# Reading a nanobody interface, side chain by side chain

The starting design is a 126-residue nanobody (VHH) that sits across strands, helices and connecting loops of its target, the molybdopterin synthase sulfur carrier subunit from Alphaproteobacteria. Every structure and outcome here is a computed prediction, not a laboratory measurement.

Target sequence: MTKLLFFGRTRDAAGCGEMDCEIPAAIESVADLRAWIASRDPALGAVLAARDIRVAADQCICVNEGASIRGASEIAFMPPLSGG

Starting nanobody: EVQLVESGGGVVQPGGSLRLSCAASGFTFSDYWMHWVRQAPGKGPEWVSSIDPEGNMLLYADSVKGRFTISRDNSKNTLYLQMNSLRPEDTALYYCARTGSRSSSYPTDISGYDYSSQGTLVTVSS

Computed backbone of the complex, before any changes:
């Protein structure tokens, strides 16, 4: 079981600050995770698709969409703190 | 015809447990997000918990997190809510609901639910 954490506008889109997930084994990268969420929750997926939403796996920022999320206990979705 | 029929309500003491069931028919249960909603006497409806079609994504209202567990059995077309450590403020009519097909609705947005059951009363009192 992996905990997804949602901050800022991603929290508003999720309807809560966290979601408990059993992430399928085939989901390995940040890109895979975004697509999987979108297939199950299209409204949340649309918000998470924005290029300025950063992802952290176990508090380590994922630097690109190919970064692995395998084995993470927590994965956070975060908008930028400032527009500027 | 879509039908959702819930059961398992009753009177229980504080700290007790109940398990609610919601039997679904008339649609492909495994294609839909399912939800529990409650309405306390004199109050509006309050979202409680949601589960995605495969049972891989679980959401809980802050007021029930850690005490309630949502689950589903797609082979039996049945949704469940295990309620532990019940408190008097959990007293409410509990009903299950299905998300409509609209892509713009969040799972926690009750206005997006197109069918619901009639409800089963849960009373937590000494």
């Amino acid at each position: 079981m992996t905990k997804l954490l949602f901050f800022g506008r991603t929290r508003d889109a999720a309807g809560c600050g966290e979601m408990d997930c059993e992430i399928p084994a085939a989901i390995e990268s940040v890109a895979d995770l975004r697509a999987w969420i979108a297939s199950r929750d299209p409204a949340l997926g649309a918000v998470l698709a924005a290029r300025d939403i950063r992802v952290a796996a176990d508090q380590c920022i994922c630097v690109n969409e190919g970064a692995s999320i395998r084995g993470a206990s927590e994965i956070a979705f975060m908008p930028p703190l400032s527009g500027g | 015809e879509v039908q959702l029929v819930e059961s398992g309500g009753g009177v229980v003491q504080p700290g007790g447990s109940l398990r609610l069931s919601c039997a679904a028919s008339g649609f492909t249960f495994s294609d839909y997000w399912m939800h529990w909603v409650r309405q306390a006497p004199g109050k509006g409806p309050e979202w409680v918990s949601s589960i995605d079609p495969e049972g891989n994504m679980l959401l809980y209202a802050d007021s029930v997190k850690g005490r309630f567990t949502i689950s589903r059995d797609n082979s039996k077309n049945t949704l469940y809510l295990q309620m532990n450590s019940l408190r008097p403020e959990d007293t409410a009519l509990y009903y299950c609901a299905r998300t409509g097909s609209r892509s713009s609705s969040y799972p926690t947005d009750i206005s997006g639910y197109d069918y619901s059951s009639q409800g089963t009363l849960v009373t937590v009192s000494s």

Numbering runs sequentially along each chain, with no antibody scheme. The binder's Met57 nestles among the target's Met19, Cys21, Trp36, Ile37 and Arg40. Its neighbours Asn56 and Leu58 form backbone hydrogen bonds with target Glu22 and Asp20. The binder's Trp33, Asp52 and Glu54 gather around target Arg40, while its Lys65 makes a salt bridge with target Glu18. Further along, binder residues 106 to 108 rest against the target's Ala13, Gly15, Asp41 and Ala43.

## 1. Met57Val

The Met57Val variant's predicted interaction is far weaker than that of the starting design, which remains the running best. Methionine reaches into a largely hydrophobic pocket between strand and helix, whereas valine leaves the binder without a reliable placement. Its short, branched side chain probably fits that space poorly.

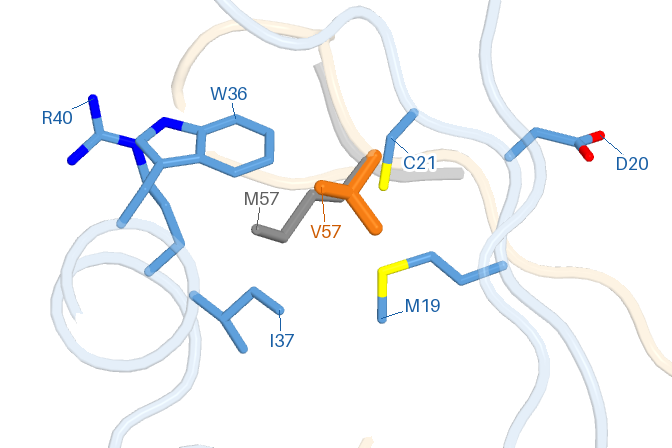
Met57Val laid onto the earlier pose, with the old side chain gray, the new one orange, and target residues including Met19, Trp36 and Ile37 blue. In every panel, a dashed line is a polar contact in that particular model; the text counts only contacts that most of the models share.

## 2. Ser105Ile

With Ser105Ile, the binder is predicted to grip the target worse. Serine has no consistent target partner, yet with isoleucine the docking becomes uncertain. The contacts do not explain why.

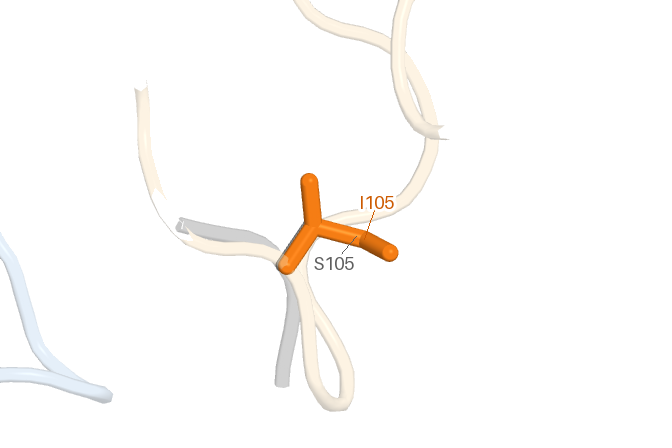
Ser105Ile, with no target residue near enough to draw.

## 3. Asp52Trp and Tyr106Trp

With Asp52Trp and Tyr106Trp in place, the modelled binder falls far short of the running best. Asp52 pairs with target Arg40 and Tyr106 touches target Ala13 and Ala43, but the variant has no dependable binding position. Lost charge, added bulk or both could be responsible.

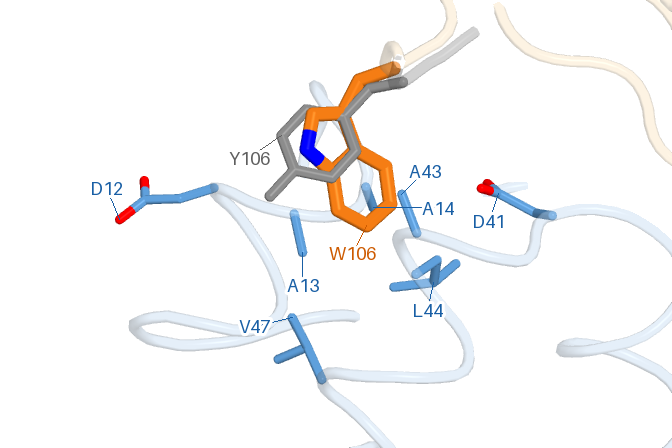
Tyr106Trp overlaid on the earlier pose, near target Ala13, Asp41 and Ala43.

## 4. Tyr106Met

The interaction made by the Tyr106Met variant gains predicted strength, and the change is carried forward. Tyrosine lies against target Ala13 and Ala43; methionine keeps Ala13 and trades Ala43 for Gly15. A flexible, nonpolar chain may follow this surface of small residues better than a rigid ring.

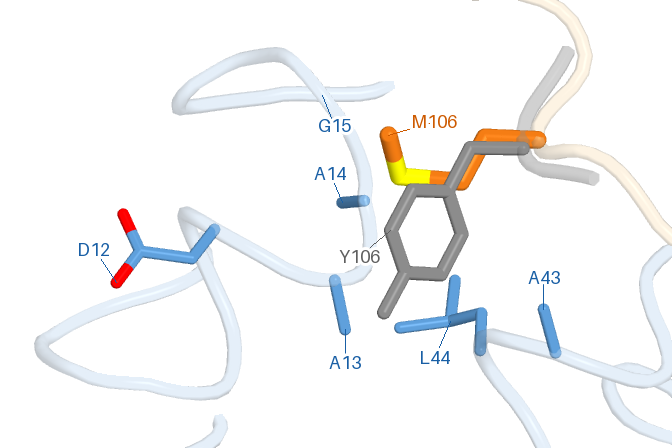
Tyr106Met beside target Ala13, Gly15 and Ala43.

## 5. Ser104Met

With Ser104Met, the binder's expected grip is much worse. Serine only grazes target Ala43, and methionine yields no convincing complex. This loop position may be better served by a small or polar residue.

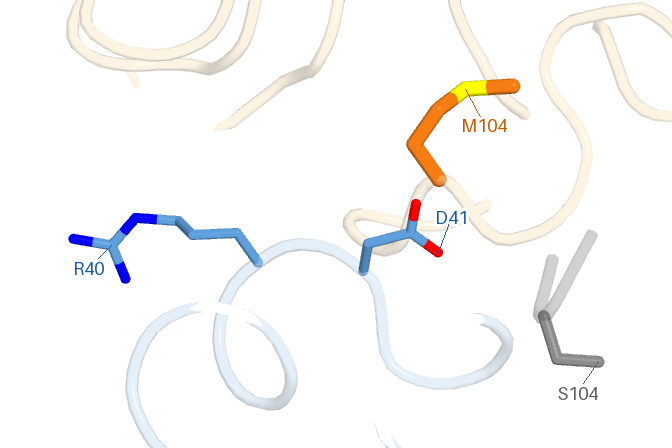
Ser104Met laid onto the earlier pose, with target Arg40 and Asp41.

## 6. Leu59Tyr

With Leu59Tyr in place, the binder is predicted to underperform the running best by a wide margin. Leucine sits against the target's sulfur-containing Cys16 and Met19, while the tyrosine variant cannot be placed with confidence. A longer ring with a polar tip plausibly suits this greasy patch less well.

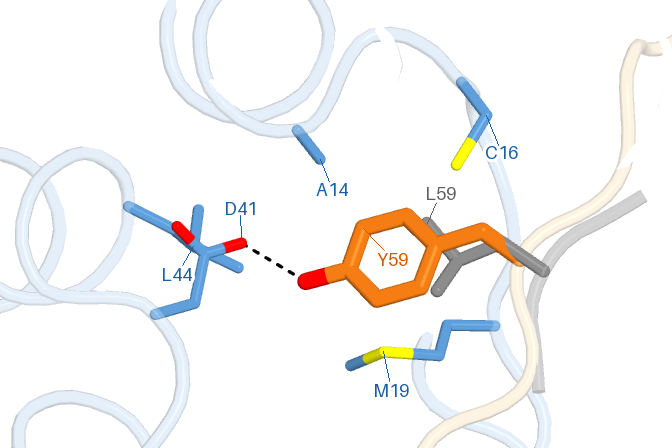
Leu59Tyr near target Ala14, Cys16 and Met19.

## 7. Asn56Ile

The Asn56Ile variant loses a great deal of computed strength against the running best. Isoleucine preserves the backbone bond to target Glu22 and the contact with Trp36. It also leans on Glu22, and binder Trp47 now meets target Cys16, so the contacts leave the loss unexplained.

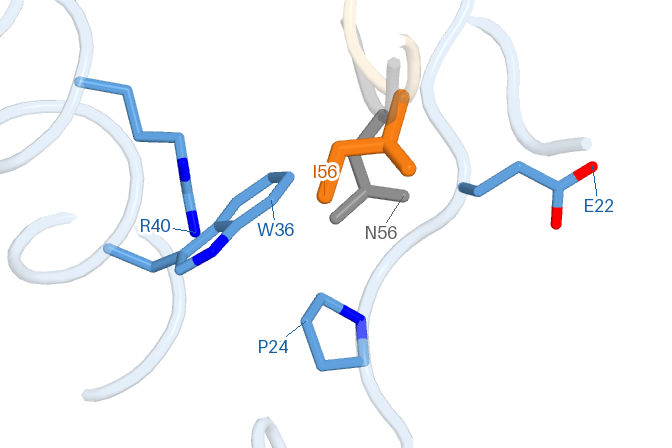
Asn56Ile with target Glu22, Pro24, Trp36 and Arg40.

## 8. Leu58Phe

With Leu58Phe, the binder grips better in the prediction and becomes the running best. The backbone bond to target Asp20 survives, and the ring adds packing against target Met1 and Asp20. A broad aromatic face probably covers these strand residues more fully. Elsewhere, binder Met106 picks up target Ala14, while binder Leu59 lets go of target Cys16.

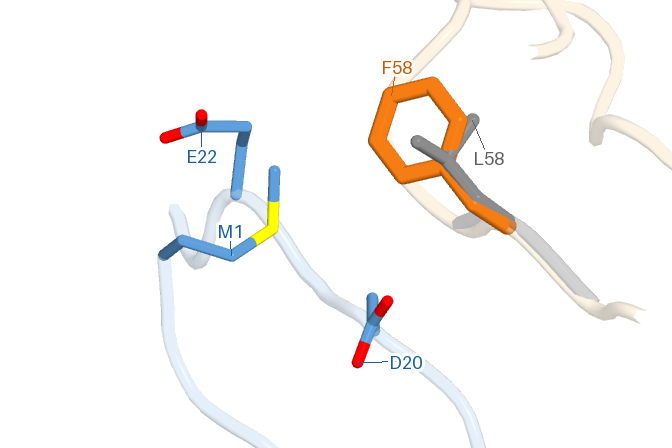
Leu58Phe beside target Met1, Asp20 and Glu22.

## 9. Met106Pro

With Met106Pro in place, the modelled binder underperforms the running best. Methionine touches target Ala14 and Gly15, but proline reaches only Gly15. Binder Ser104 gains hydrogen bonding to target Asp41, yet the binder's Trp33, Pro107 and Thr108 each give up an interaction. Proline's constrained backbone may reshape the loop.

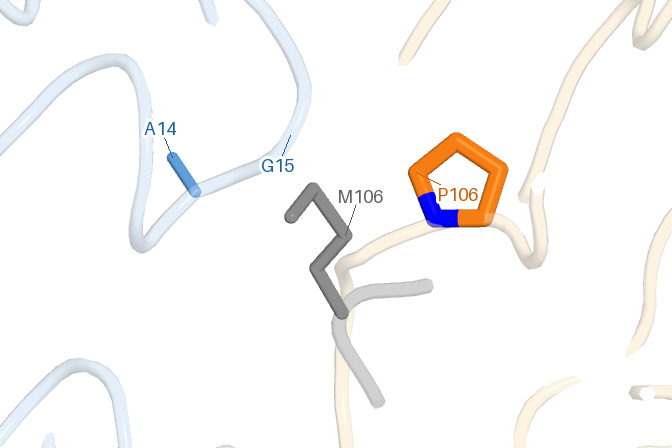
Met106Pro near target Ala14 and Gly15, with the old binder laid onto the new pose.

## 10. Met57Leu and Met106Asp

The variant combining Met57Leu and Met106Asp loses much of the running best's predicted strength. No trustworthy arrangement replaces the methionines' contacts in the target's pocket and at its Ala14 and Gly15. Leucine alters shape and aspartate brings charge to a nonpolar patch, but their effects cannot be separated here.

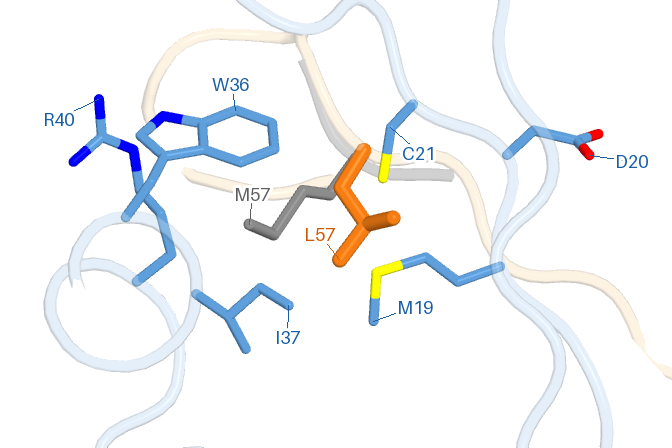
Met57Leu overlaid on the earlier pose, among target Met19, Trp36 and Ile37.

## 11. Thr108Gln

With Thr108Gln, the computed grip is far worse. Threonine touches target Gly15 and hydrogen bonds to its backbone. Glutamine does the same and also bonds to the backbone of target Ala14. These contacts offer no reason for the drop, a reminder that an extra hydrogen bond guarantees nothing.

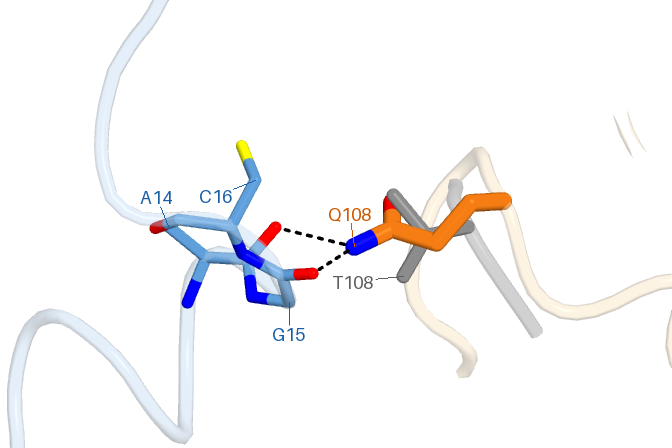
Thr108Gln with target Ala14, Gly15 and Cys16.

## 12. Pro53Ser and Pro107Ile

With Pro53Ser and Pro107Ile in place, the binder is predicted to outperform the running best, and both changes are kept. Neither residue at 53 engages the target consistently, isoleucine rests on target Asp41 as proline does, and binder Met106 loses target Ala14. The contacts do not account for the gain. Removing prolines might let the loops settle, but neither change can take the credit alone.

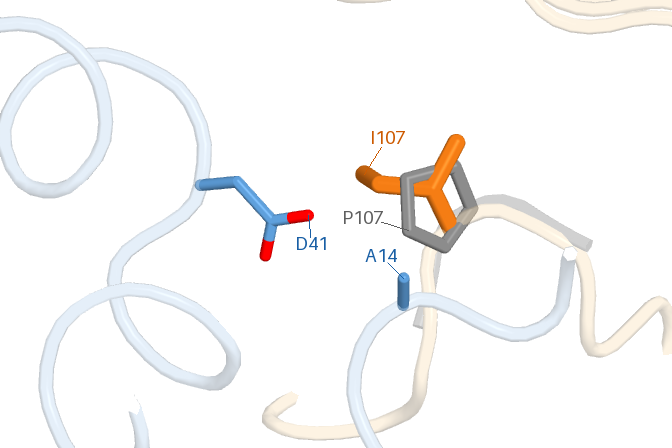
Pro107Ile beside target Ala14 and Asp41.

## 13. Met57Glu

The Met57Glu variant's modelled interaction is much weaker than the running best's. Methionine's hold on the target pocket gives way to an uncertain placement. Glutamate is similar in length, but burying its charge beside target Met19, Trp36 and Ile37 is probably costly, even with Arg40 nearby.

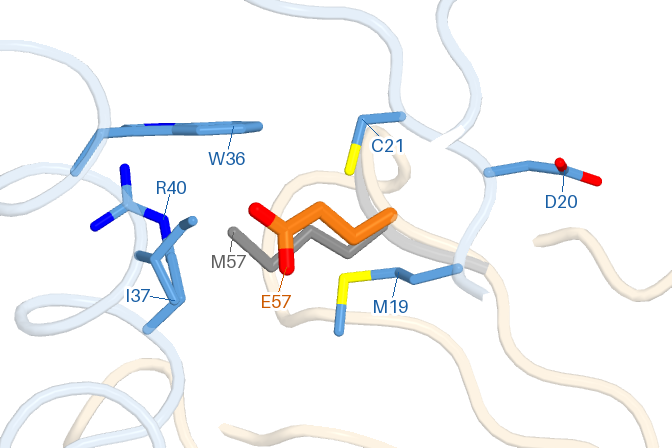
Met57Glu laid onto the earlier pose, among target Met19, Trp36, Ile37 and Arg40.

## 14. Trp33Gln and Asp52Gln

With Trp33Gln and Asp52Gln, the binder is expected to grip far worse. Trp33 lies against target Arg40 and bonds to its backbone, while Asp52 supplies a salt bridge. The variant finds no reliable docking. Glutamine offers neither an aromatic face nor a negative charge, and either loss could matter.

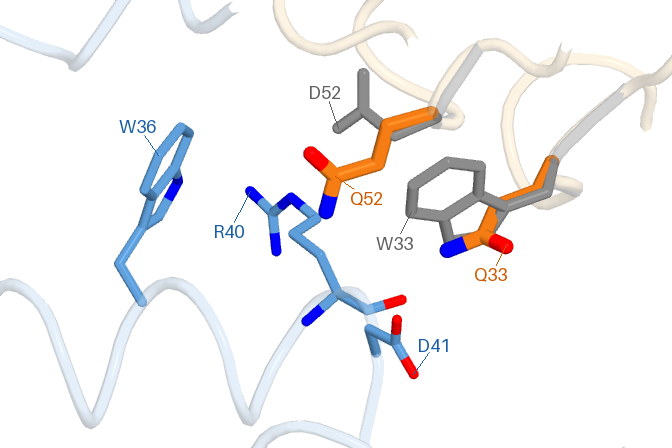
Trp33Gln and Asp52Gln overlaid on the earlier pose, with target Trp36, Arg40 and Asp41.

## 15. Met57Phe

With Met57Phe in place, the binder falls far behind the running best in the prediction. The ring retains methionine's partners and also reaches target Leu4, but binder Trp33 loses its packing on target Arg40. The pocket seems to demand a particular shape as well as hydrophobicity.

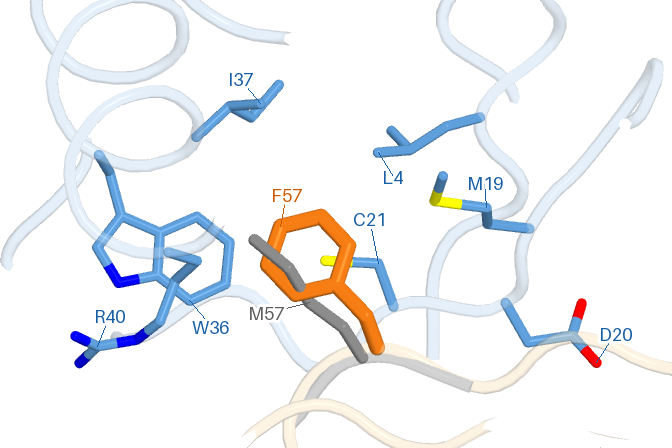
Met57Phe among target Leu4, Met19, Trp36 and Arg40.

## 16. Ser104Leu

The interaction made by the Ser104Leu variant drops sharply in predicted strength. Where serine just brushes target Ala43, leucine meets Ala14 and bonds through its backbone to Asp41. Meanwhile, binder Thr108 loses its hydrogen bond to target Gly15. As with methionine here, extra bulk may displace the loop.

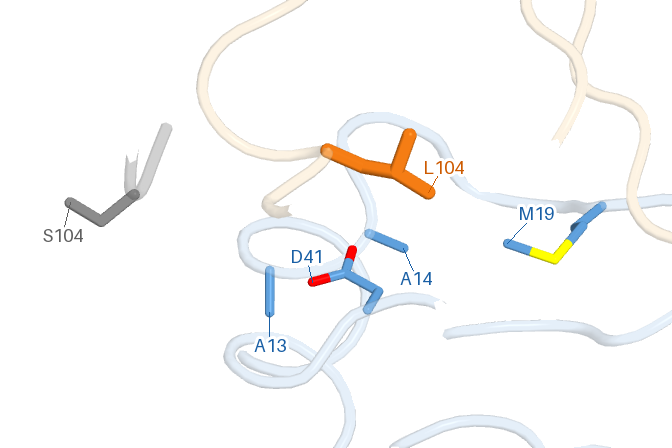
Ser104Leu near target Ala14 and Asp41, with the old binder laid onto the new pose.

## What this target wants

The best design overall comes from step 12 and carries Pro53Ser, Leu58Phe, Tyr106Met and Pro107Ile. It is predicted to bind far better than the start, with a confidently modelled interface.

Final nanobody: EVQLVESGGGVVQPGGSLRLSCAASGFTFSDYWMHWVRQAPGKGPEWVSSIDSEGNMFLYADSVKGRFTISRDNSKNTLYLQMNSLRPEDTALYYCARTGSRSSSMITDISGYDYSSQGTLVTVSS

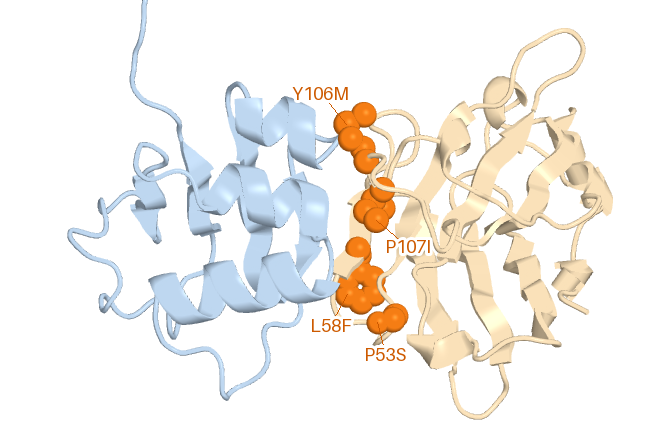
The final complex, with the target pale blue, the binder pale orange and side chains that differ from the start as orange spheres.

The predictions favor methionine at binder position 57, filling the pocket around target Met19, Trp36 and Ile37. Flanking it, they prefer asparagine at 56 and phenylalanine at 58, both bonded to the target's backbone, followed by leucine at 59. The best design also keeps aromatic Trp33 and acidic Asp52 and Glu54 around target Arg40, and Lys65 opposite target Glu18, though none of these is varied alone.

Against the target's Ala13 to Gly15 stretch and Asp41, the favored binder loop has serines at 104 and 105, flexible methionine at 106, threonine at 108, and isoleucine at 107, supported only together with serine at 53.

The predictions argue against shrinking, charging or enlarging residue 57, stripping away the partners of target Arg40, adding hydrophobic bulk at 104 or 105, and putting proline at 106. They also caution against chasing extra contacts, since several variants touch more of the target and still fare much worse.